# Redesigning a minibinder for an AbiEi antitoxin protein

The target is an AbiEi antitoxin C-terminal domain-containing protein.

Target sequence: MMVSGLSAKEVEVVSFLEFEKKYYFARKDVEKFFKNRSLMNYYLHKLMKKKRIIKLNKSRYFLVPIKAKKGFWAEHPLVLVDEMMNGSDYFVGGAYAKYYWKFIEQIPREIDVYTTKRQGSRRIFNVKINFHRTTRNNLKNAVVRRMMGRSFFILNKNKIAKESKWQWN

Starting binder: NKEEAMRRLDELEAEMQEVEQLLKASGGNDAEIERTLDDLEREFARIIQDYFGADFDDDDDDDDDQ

Here is the predicted structure of the unmutated complex.
């Protein structure tokens, strides 16, 4: 059965990533399929235009599973954020941190990420991510937590009570 | 512009595939075919650098602390 919309090289790369379960990947994970970097970048661009992969940052990509084409296939927001931030220089705060620590029961529609690196917002699948520029000193309010073998940074539980008056929307 | 550059890249990629098939048919020993392939690859890389270099060469996260 022909894979709709993908060239033979694109199928080769995607099939490899799916077989290895590398849904989060970097260029080095696929460079072996290409004669040179220019060809690799060309094919990655084609896959992005076909929405088969999503660029998370300048060095990391997400492979969209075939079943996700049918709608809201949600990646876990904390894993997605950690991958977007390359595992450093951020923490999750706001309502999602309150939800994580069980101060609230309702799952927030948005996730607030505090970082030295960027400002703005971005939507990936059904997750809206708000980036808030902050200082390196404020990052000291974060703690490392683990979920199913993956690490992420989140606002310290003890700091949440002090910030509820200004972070609540 | 980037749209025209992308169309040219598509043409070059197709030409490179055809030339690679010719080289394989020759047993890999045709210097004129090899030179043609090298020229196509050089042009392809030039277009990538000229029109898409900033999009592909940066390994850091997006940073707007400037």
């Amino acid at each position: 059965m022909m894979v709709s919309g993908l060239s033979a090289k694109e199928v080769e790369v995607v099939s490899f990533l799916e077989f290895e379960k590398k849904y989060y990947f970097a260029r080095k994970d696929v460079e072996k399929f290409f004669k040179n970097r220019s060809l690799m970048n060309y094919y990655l661009h084609k896959l992005m235009k076909k929405k088969r992969i999503i660029k998370l940052n300048k060095s990391r990509y997400f492979l969209v599973p075939i079943k996700a084409k049918k709608g809201f296939w949600a990646e876990h927001p904390l894993v997605l954020v950690d991958e977007m931030m390359n595992g450093s220089d951020y923490f999750v705060g706001g309502a999602y941190a309150k939800y994580y620590w069980k101060f609230i029961e309702q799952i927030p529609r948005e996730i607030d990420v505090y970082t030295t690196k960027r400002q703005g917002s971005r939507r990936i699948f059904n997750v809206k991510i708000n980036f808030h520029r902050t200082t390196r000193n404020n990052l000291k309010n974060a703690v490392v937590r683990r979920m199913m073998g993956r690490s992420f940074f989140i606002l310290n539980k003890n700091k949440i009570a002090k910030e509820s008056k200004w972070q609540w929307n | 512009n980037k749209e025209e550059a992308m169309r040219r890249l598509d043409e070059l990629e197709a030409e490179m595939q055809e030339v690679e098939q010719l080289l394989k048919a020759s047993g890999g020993n045709d210097a004129e075919i090899e030179r043609t392939l090298d020229d196509l690859e050089r042009e392809f890389a030039r277009i990538i650098q000229d029109y898409f270099g900033a999009d592909f060469d940066d390994d850091d996260d997006d940073d707007d602390d400037q």

All structures and binding effects described here are predictions from a computer model, not laboratory measurements.

## Trial 1: M16W

The binder's M16, in helix 1, only grazes target L39. Is the M16W variant predicted to gain or lose affinity?

Result: It is predicted to lose affinity, and the model cannot place it reliably. Tryptophan may be too bulky for this edge of the interface.

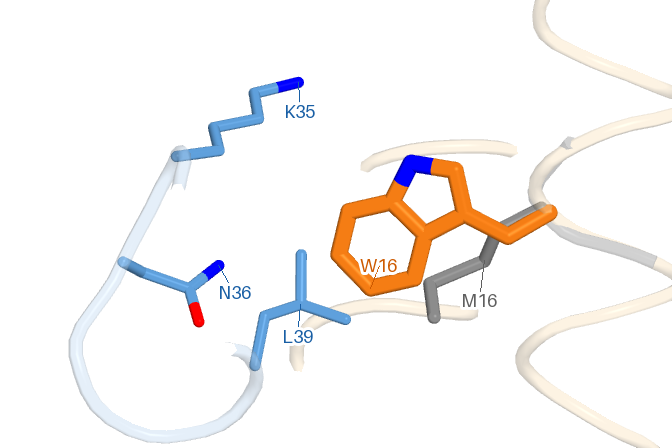
M16W is overlaid on the earlier pose, with the old side chain gray, the new one orange and target K35, N36 and L39 blue. Dashes in these pictures mark polar contacts in a single prediction; only those that persist from model to model count as bonds in the text.

## Trial 2: M6S+E13K

In binder helix 1, M6 rests against target Y42 and H45, while E13 touches target Y42 and hydrogen-bonds to Y43. How does M6S+E13K affect computed affinity?

Result: Computed affinity falls sharply, and no dependable pose emerges. Serine may sacrifice packing and lysine may repel target K46, but the two effects cannot be separated.

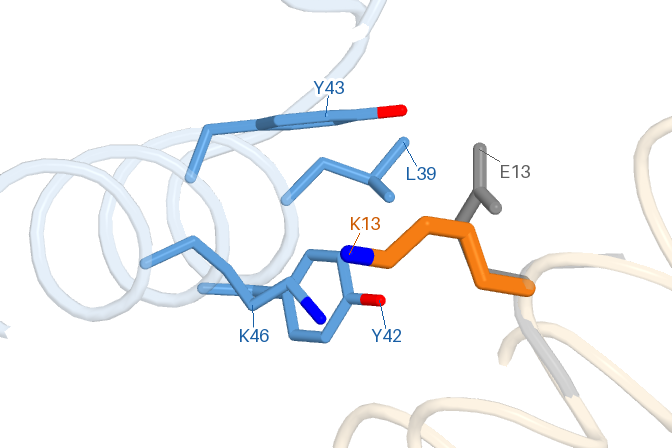
E13K is overlaid on the earlier pose beside target L39, Y42, Y43 and K46.

## Trial 3: D65F

D65, in the binder's acidic tail, has no lasting target contact. What is the expected effect of D65F on binding?

Result: Essentially none is expected, so the starting design remains the incumbent. Phenylalanine lies against target R118 and R122, and binder D63 gains a salt bridge to target K58. Binder E13 loses its packing against target Y43, perhaps offsetting these gains.

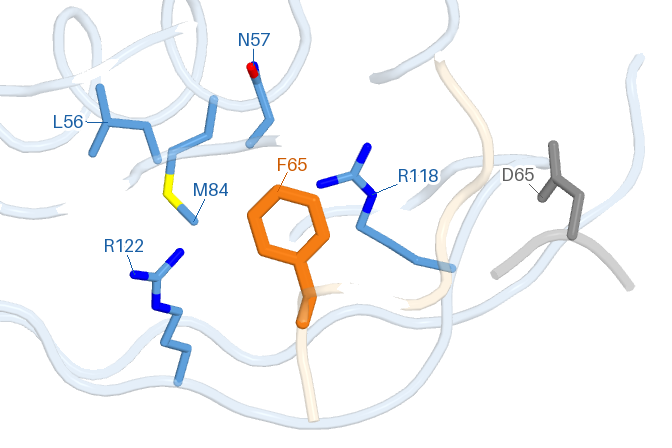
D65F appears near target R118 and R122, with the old binder overlaid on the new pose.

## Trial 4: L9S

L9, in binder helix 1, leans on target Y42. What happens to predicted binding with L9S?

Result: Predicted binding decreases, and the binder's placement becomes uncertain. Small, polar serine probably cannot cover the tyrosine ring as leucine does.

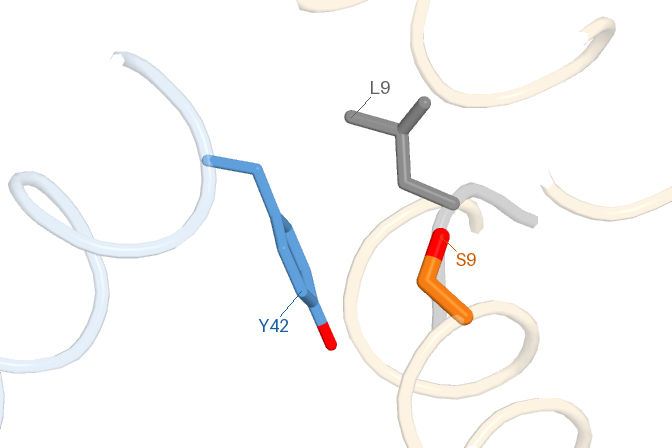
L9S is shown beside target Y42.

## Trial 5: E20Q

E20, in binder helix 1, just brushes target K35. Is the E20Q variant modelled as a weaker or stronger partner?

Result: Weaker, the model suggests, with no trustworthy pose. Glutamine keeps the size but removes the charge, so attraction to this basic surface may matter even without close contact.

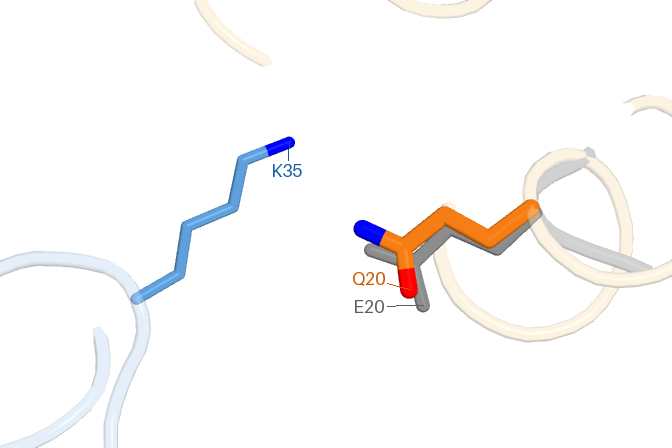
E20Q is overlaid on the earlier pose near target K35.

## Trial 6: M6Q+F44M

Binder M6 touches target Y42 and H45, and F44 in binder helix 2 covers target S38, L39 and Y42. Where does M6Q+F44M land relative to the incumbent?

Result: It is predicted to be on par and is not kept. In a shifted pose, Q6 hydrogen-bonds to target Y42, while M44 contacts target L39 and Y42. Binder D38 takes over E41's salt bridge to target K35, suggesting that rearrangement compensates for lost contacts.

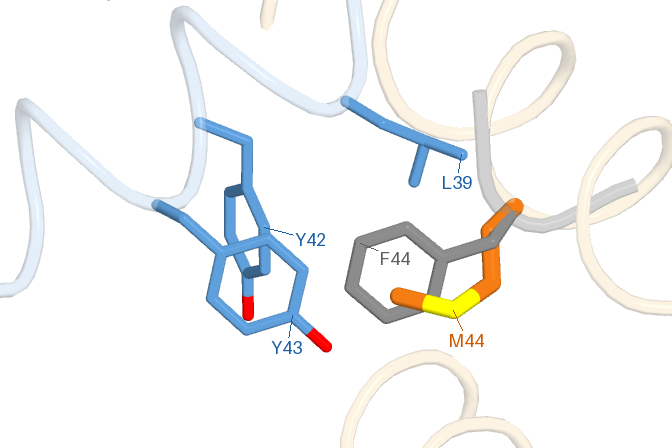
F44M appears near target L39, Y42 and Y43, with the old binder overlaid on the new pose.

## Trial 7: D60A+D65F

In the binder's tail, D60 skims target K58 and D65 has no regular partner. Is D60A+D65F predicted to gain or lose affinity?

Result: It is predicted to gain affinity and becomes the incumbent. F65 nestles against target M84, R118 and F131, while A60 makes no consistent contact. Because D65F alone is neutral, D60A makes the difference in this pairing, perhaps by letting the tail seat the ring on more hydrophobic ground.

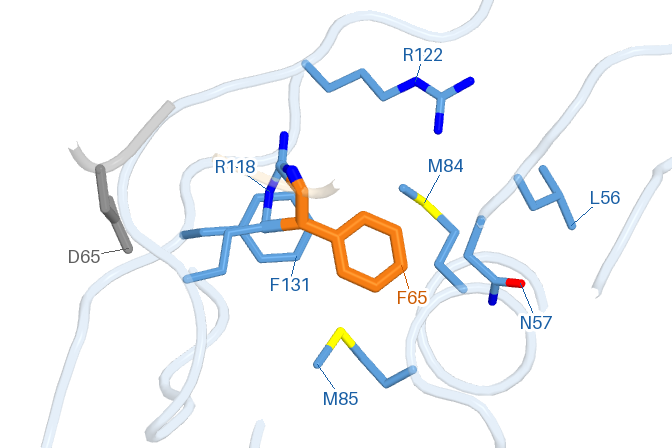
D65F appears near target M84, R118 and F131, with the old binder overlaid on the new pose.

## Trial 8: L9K+D61P

Binder L9 contacts target Y42, whereas tail residue D61 has no stable partner. How does L9K+D61P affect computed affinity?

Result: Computed affinity decreases. The pose moves, K9 scarcely reaches target Y42, and P61 stays unengaged. Binder M6 loses its packing and D10 its hydrogen bond to that tyrosine. As with L9S, the missing hydrophobic cover is a plausible cause, though proline may contribute.

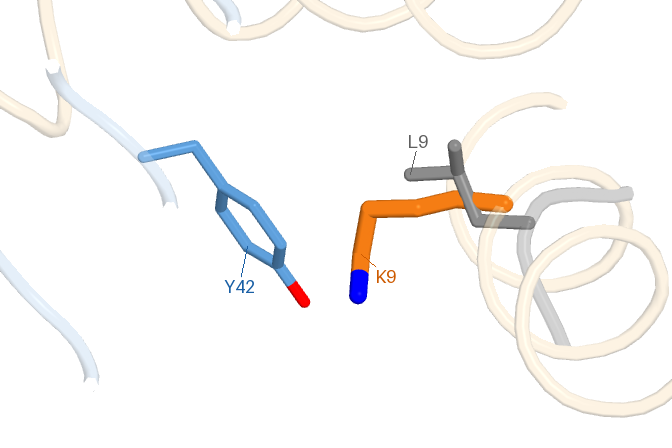
L9K appears beside target Y42, with the old binder overlaid on the new pose.

## Trial 9: E13H+D58E

Binder E13 hydrogen-bonds to target Y43, and tail residue D58 forms salt bridges with target R27 and R37. What is the expected effect of E13H+D58E?

Result: The pair is expected to enhance binding and is carried forward. H13 keeps the hydrogen bond and adds packing against target Y42 and Y43. E58 retains the bridge to target R27 and lies along R27 and S59. A polar ring plausibly suits the tyrosines, but neither replacement is tested alone.

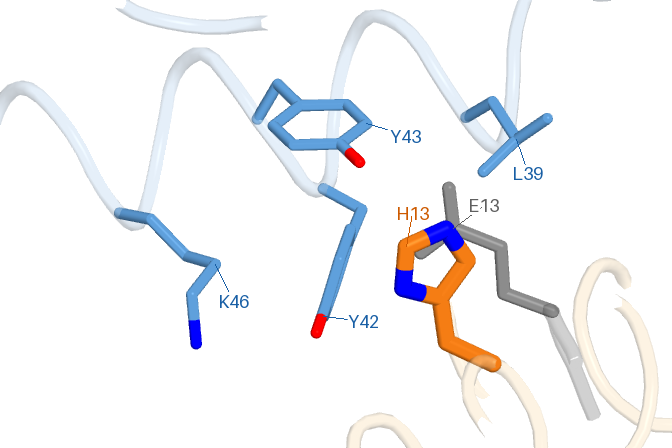
E13H is shown with target L39, Y42, Y43 and K46.

## Trial 10: K2R+D55M

K2, in binder helix 1, has no persistent contact. D55, in helix 2, hydrogen-bonds through its backbone to target K55. What happens to predicted binding with K2R+D55M?

Result: Predicted binding decreases. R2 remains unengaged, while M55 keeps the backbone bond and adds contact with target H45 and K55. The contacts do not explain the loss.

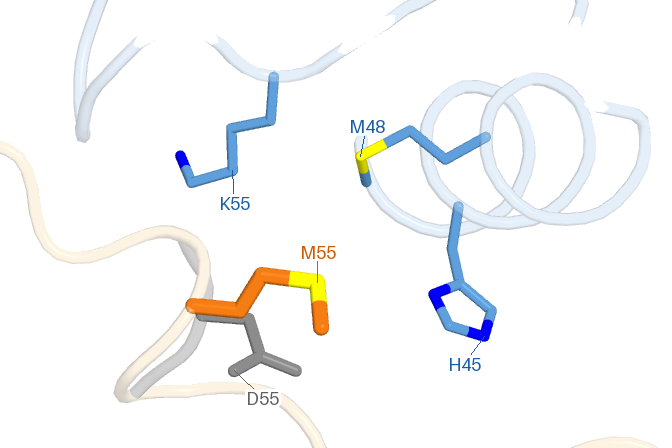
D55M is shown with target H45, M48 and K55.

## Trial 11: F56E

F56, at the end of binder helix 2, sits among target R27, N41, L44 and M48, its backbone hydrogen-bonded to R27. Is the F56E variant modelled as a weaker or stronger partner?

Result: Weaker, by prediction. Glutamate trades those contacts for a salt bridge to target R37, and binder D55 and E58 lose their bonds to target K55 and R27, respectively. An ion pair apparently cannot replace a ring in this partly hydrophobic site.

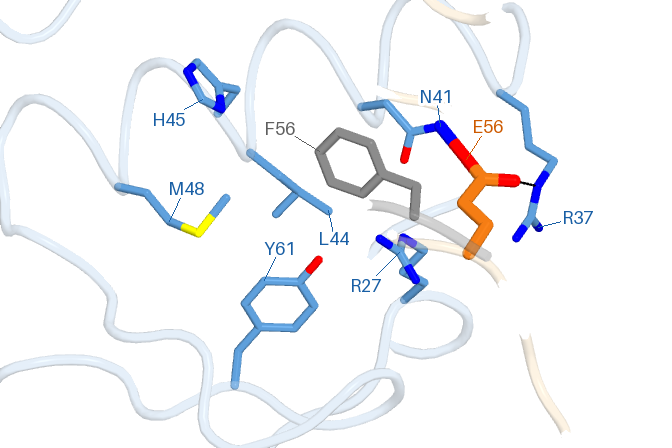
F56E is shown with target R27, R37, N41, L44 and M48.

## Trial 12: D55E+F56A

Binder D55 bonds to target K55, and neighbouring F56 occupies the site around target L44 and M48. Where does D55E+F56A land relative to the incumbent?

Result: It is predicted to land below it. E55 makes backbone hydrogen bonds to target R27 and K55, but A56 makes only glancing contacts, and binder E58 again loses target R27. Alanine probably leaves the site underfilled.

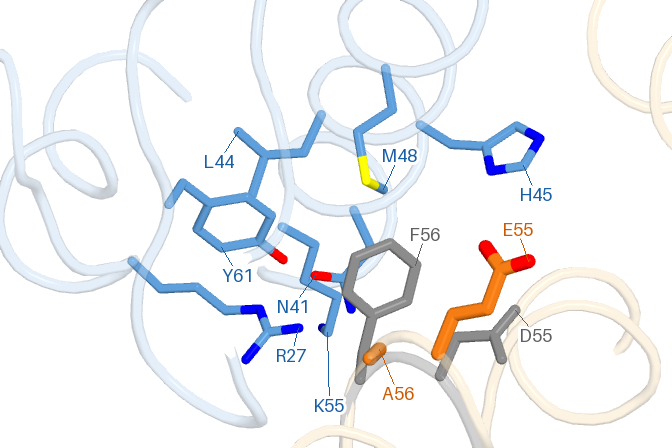
D55E+F56A is shown with target R27, N41, L44, M48 and K55.

## Trial 13: F56L+D64A

Binder F56 spans target R27, N41, L44 and M48. Tail residue D64 hydrogen-bonds to the backbone of target Q119 and pairs with R133. Is F56L+D64A predicted to gain or lose affinity?

Result: It is predicted to lose affinity. L56 reaches only target N41, A64 holds no contact, and binder F65 loses its backbone bond to target Q119. Either replacement could be loosening an anchor.

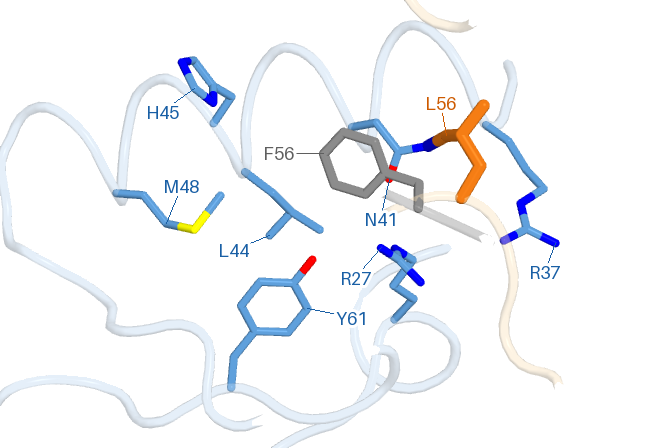
F56L is shown with target R27, N41, L44 and M48.

## Trial 14: E58W

In the binder's tail, E58 forms a salt bridge with target R27 and touches S59. How does E58W affect computed affinity?

Result: There is no discernible computed effect, and the incumbent stays. The binder repositions, bringing W58 against target S38, N41, Y42 and H45, while binder H13 loses its hydrogen bond to target Y43. New packing may balance the lost contacts.

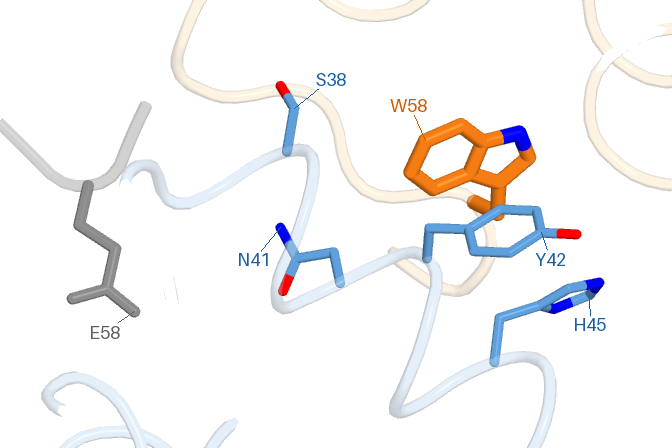
E58W appears near target S38, N41, Y42 and H45, with the old binder overlaid on the new pose.

## Trial 15: I48M

I48, in binder helix 2, rests on target S38 and Y42. What is the expected effect of I48M?

Result: It is expected to enhance binding and joins the incumbent. Methionine keeps both contacts and adds target N41, probably because its longer, unbranched chain reaches further across the target helix.

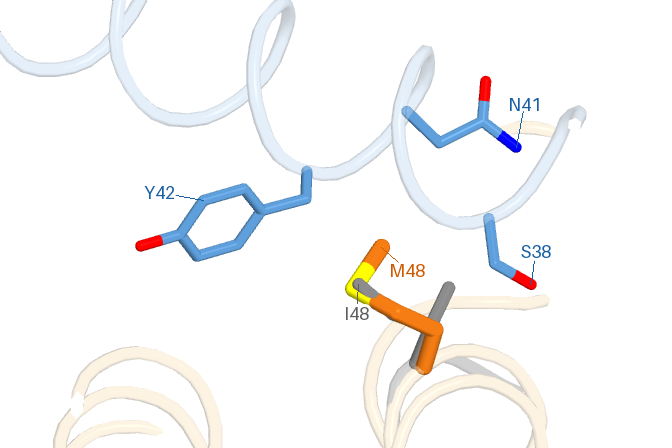
I48M is shown with target S38, N41 and Y42.

## Trial 16: L9F+F52T

Binder L9 lies against target Y42, and F52 in binder helix 2 against target H45. What happens to predicted binding with L9F+F52T?

Result: Predicted binding drops steeply, leaving no reliable pose. Phenylalanine may crowd the tyrosine, threonine may uncover the histidine, or both.

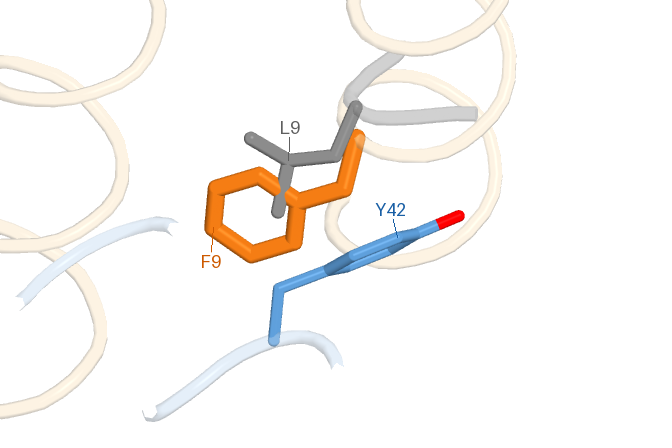
L9F is shown beside target Y42.

## The best design

The best design comes from trial 15, carries E13H+I48M+D58E+D60A+D65F and has a confidently modelled interface. It is predicted to be far better than the start.

Final binder: NKEEAMRRLDELHAEMQEVEQLLKASGGNDAEIERTLDDLEREFARIMQDYFGADFDEDADDDDFQ

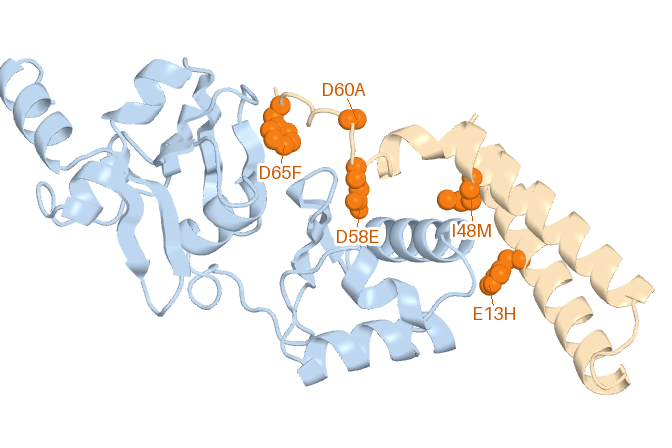
The final complex shows the target in pale blue, the binder in pale orange and the replaced side chains as orange spheres.

## What this target wants

The predictions favor hydrophobic cover around target Y42 and H45, supplied by binder M6, L9, F44, M48 and F52. Leucine is preferred at position 9 and methionine over isoleucine at 48, while M6Q+F44M is tolerated. Alongside, binder H13 offers the target tyrosines a hydrogen-bonding ring, and acidic D10 and E41 pair with target K46 and K35.

Further along the binder, the predictions favor phenylalanine at 56, against target L44 and M48, and at 65, near target R118 and F131, where it helps in combination with A60. Binder E58 and D64 meet target R27 and R133, although position 58 also tolerates tryptophan.

The predictions disfavor serine at binder position 9, tryptophan at 16, neutralizing E20 and removing the ring at 56. The largest predicted losses come from M6S+E13K and L9F+F52T, both of which alter the face that meets target Y42 and H45.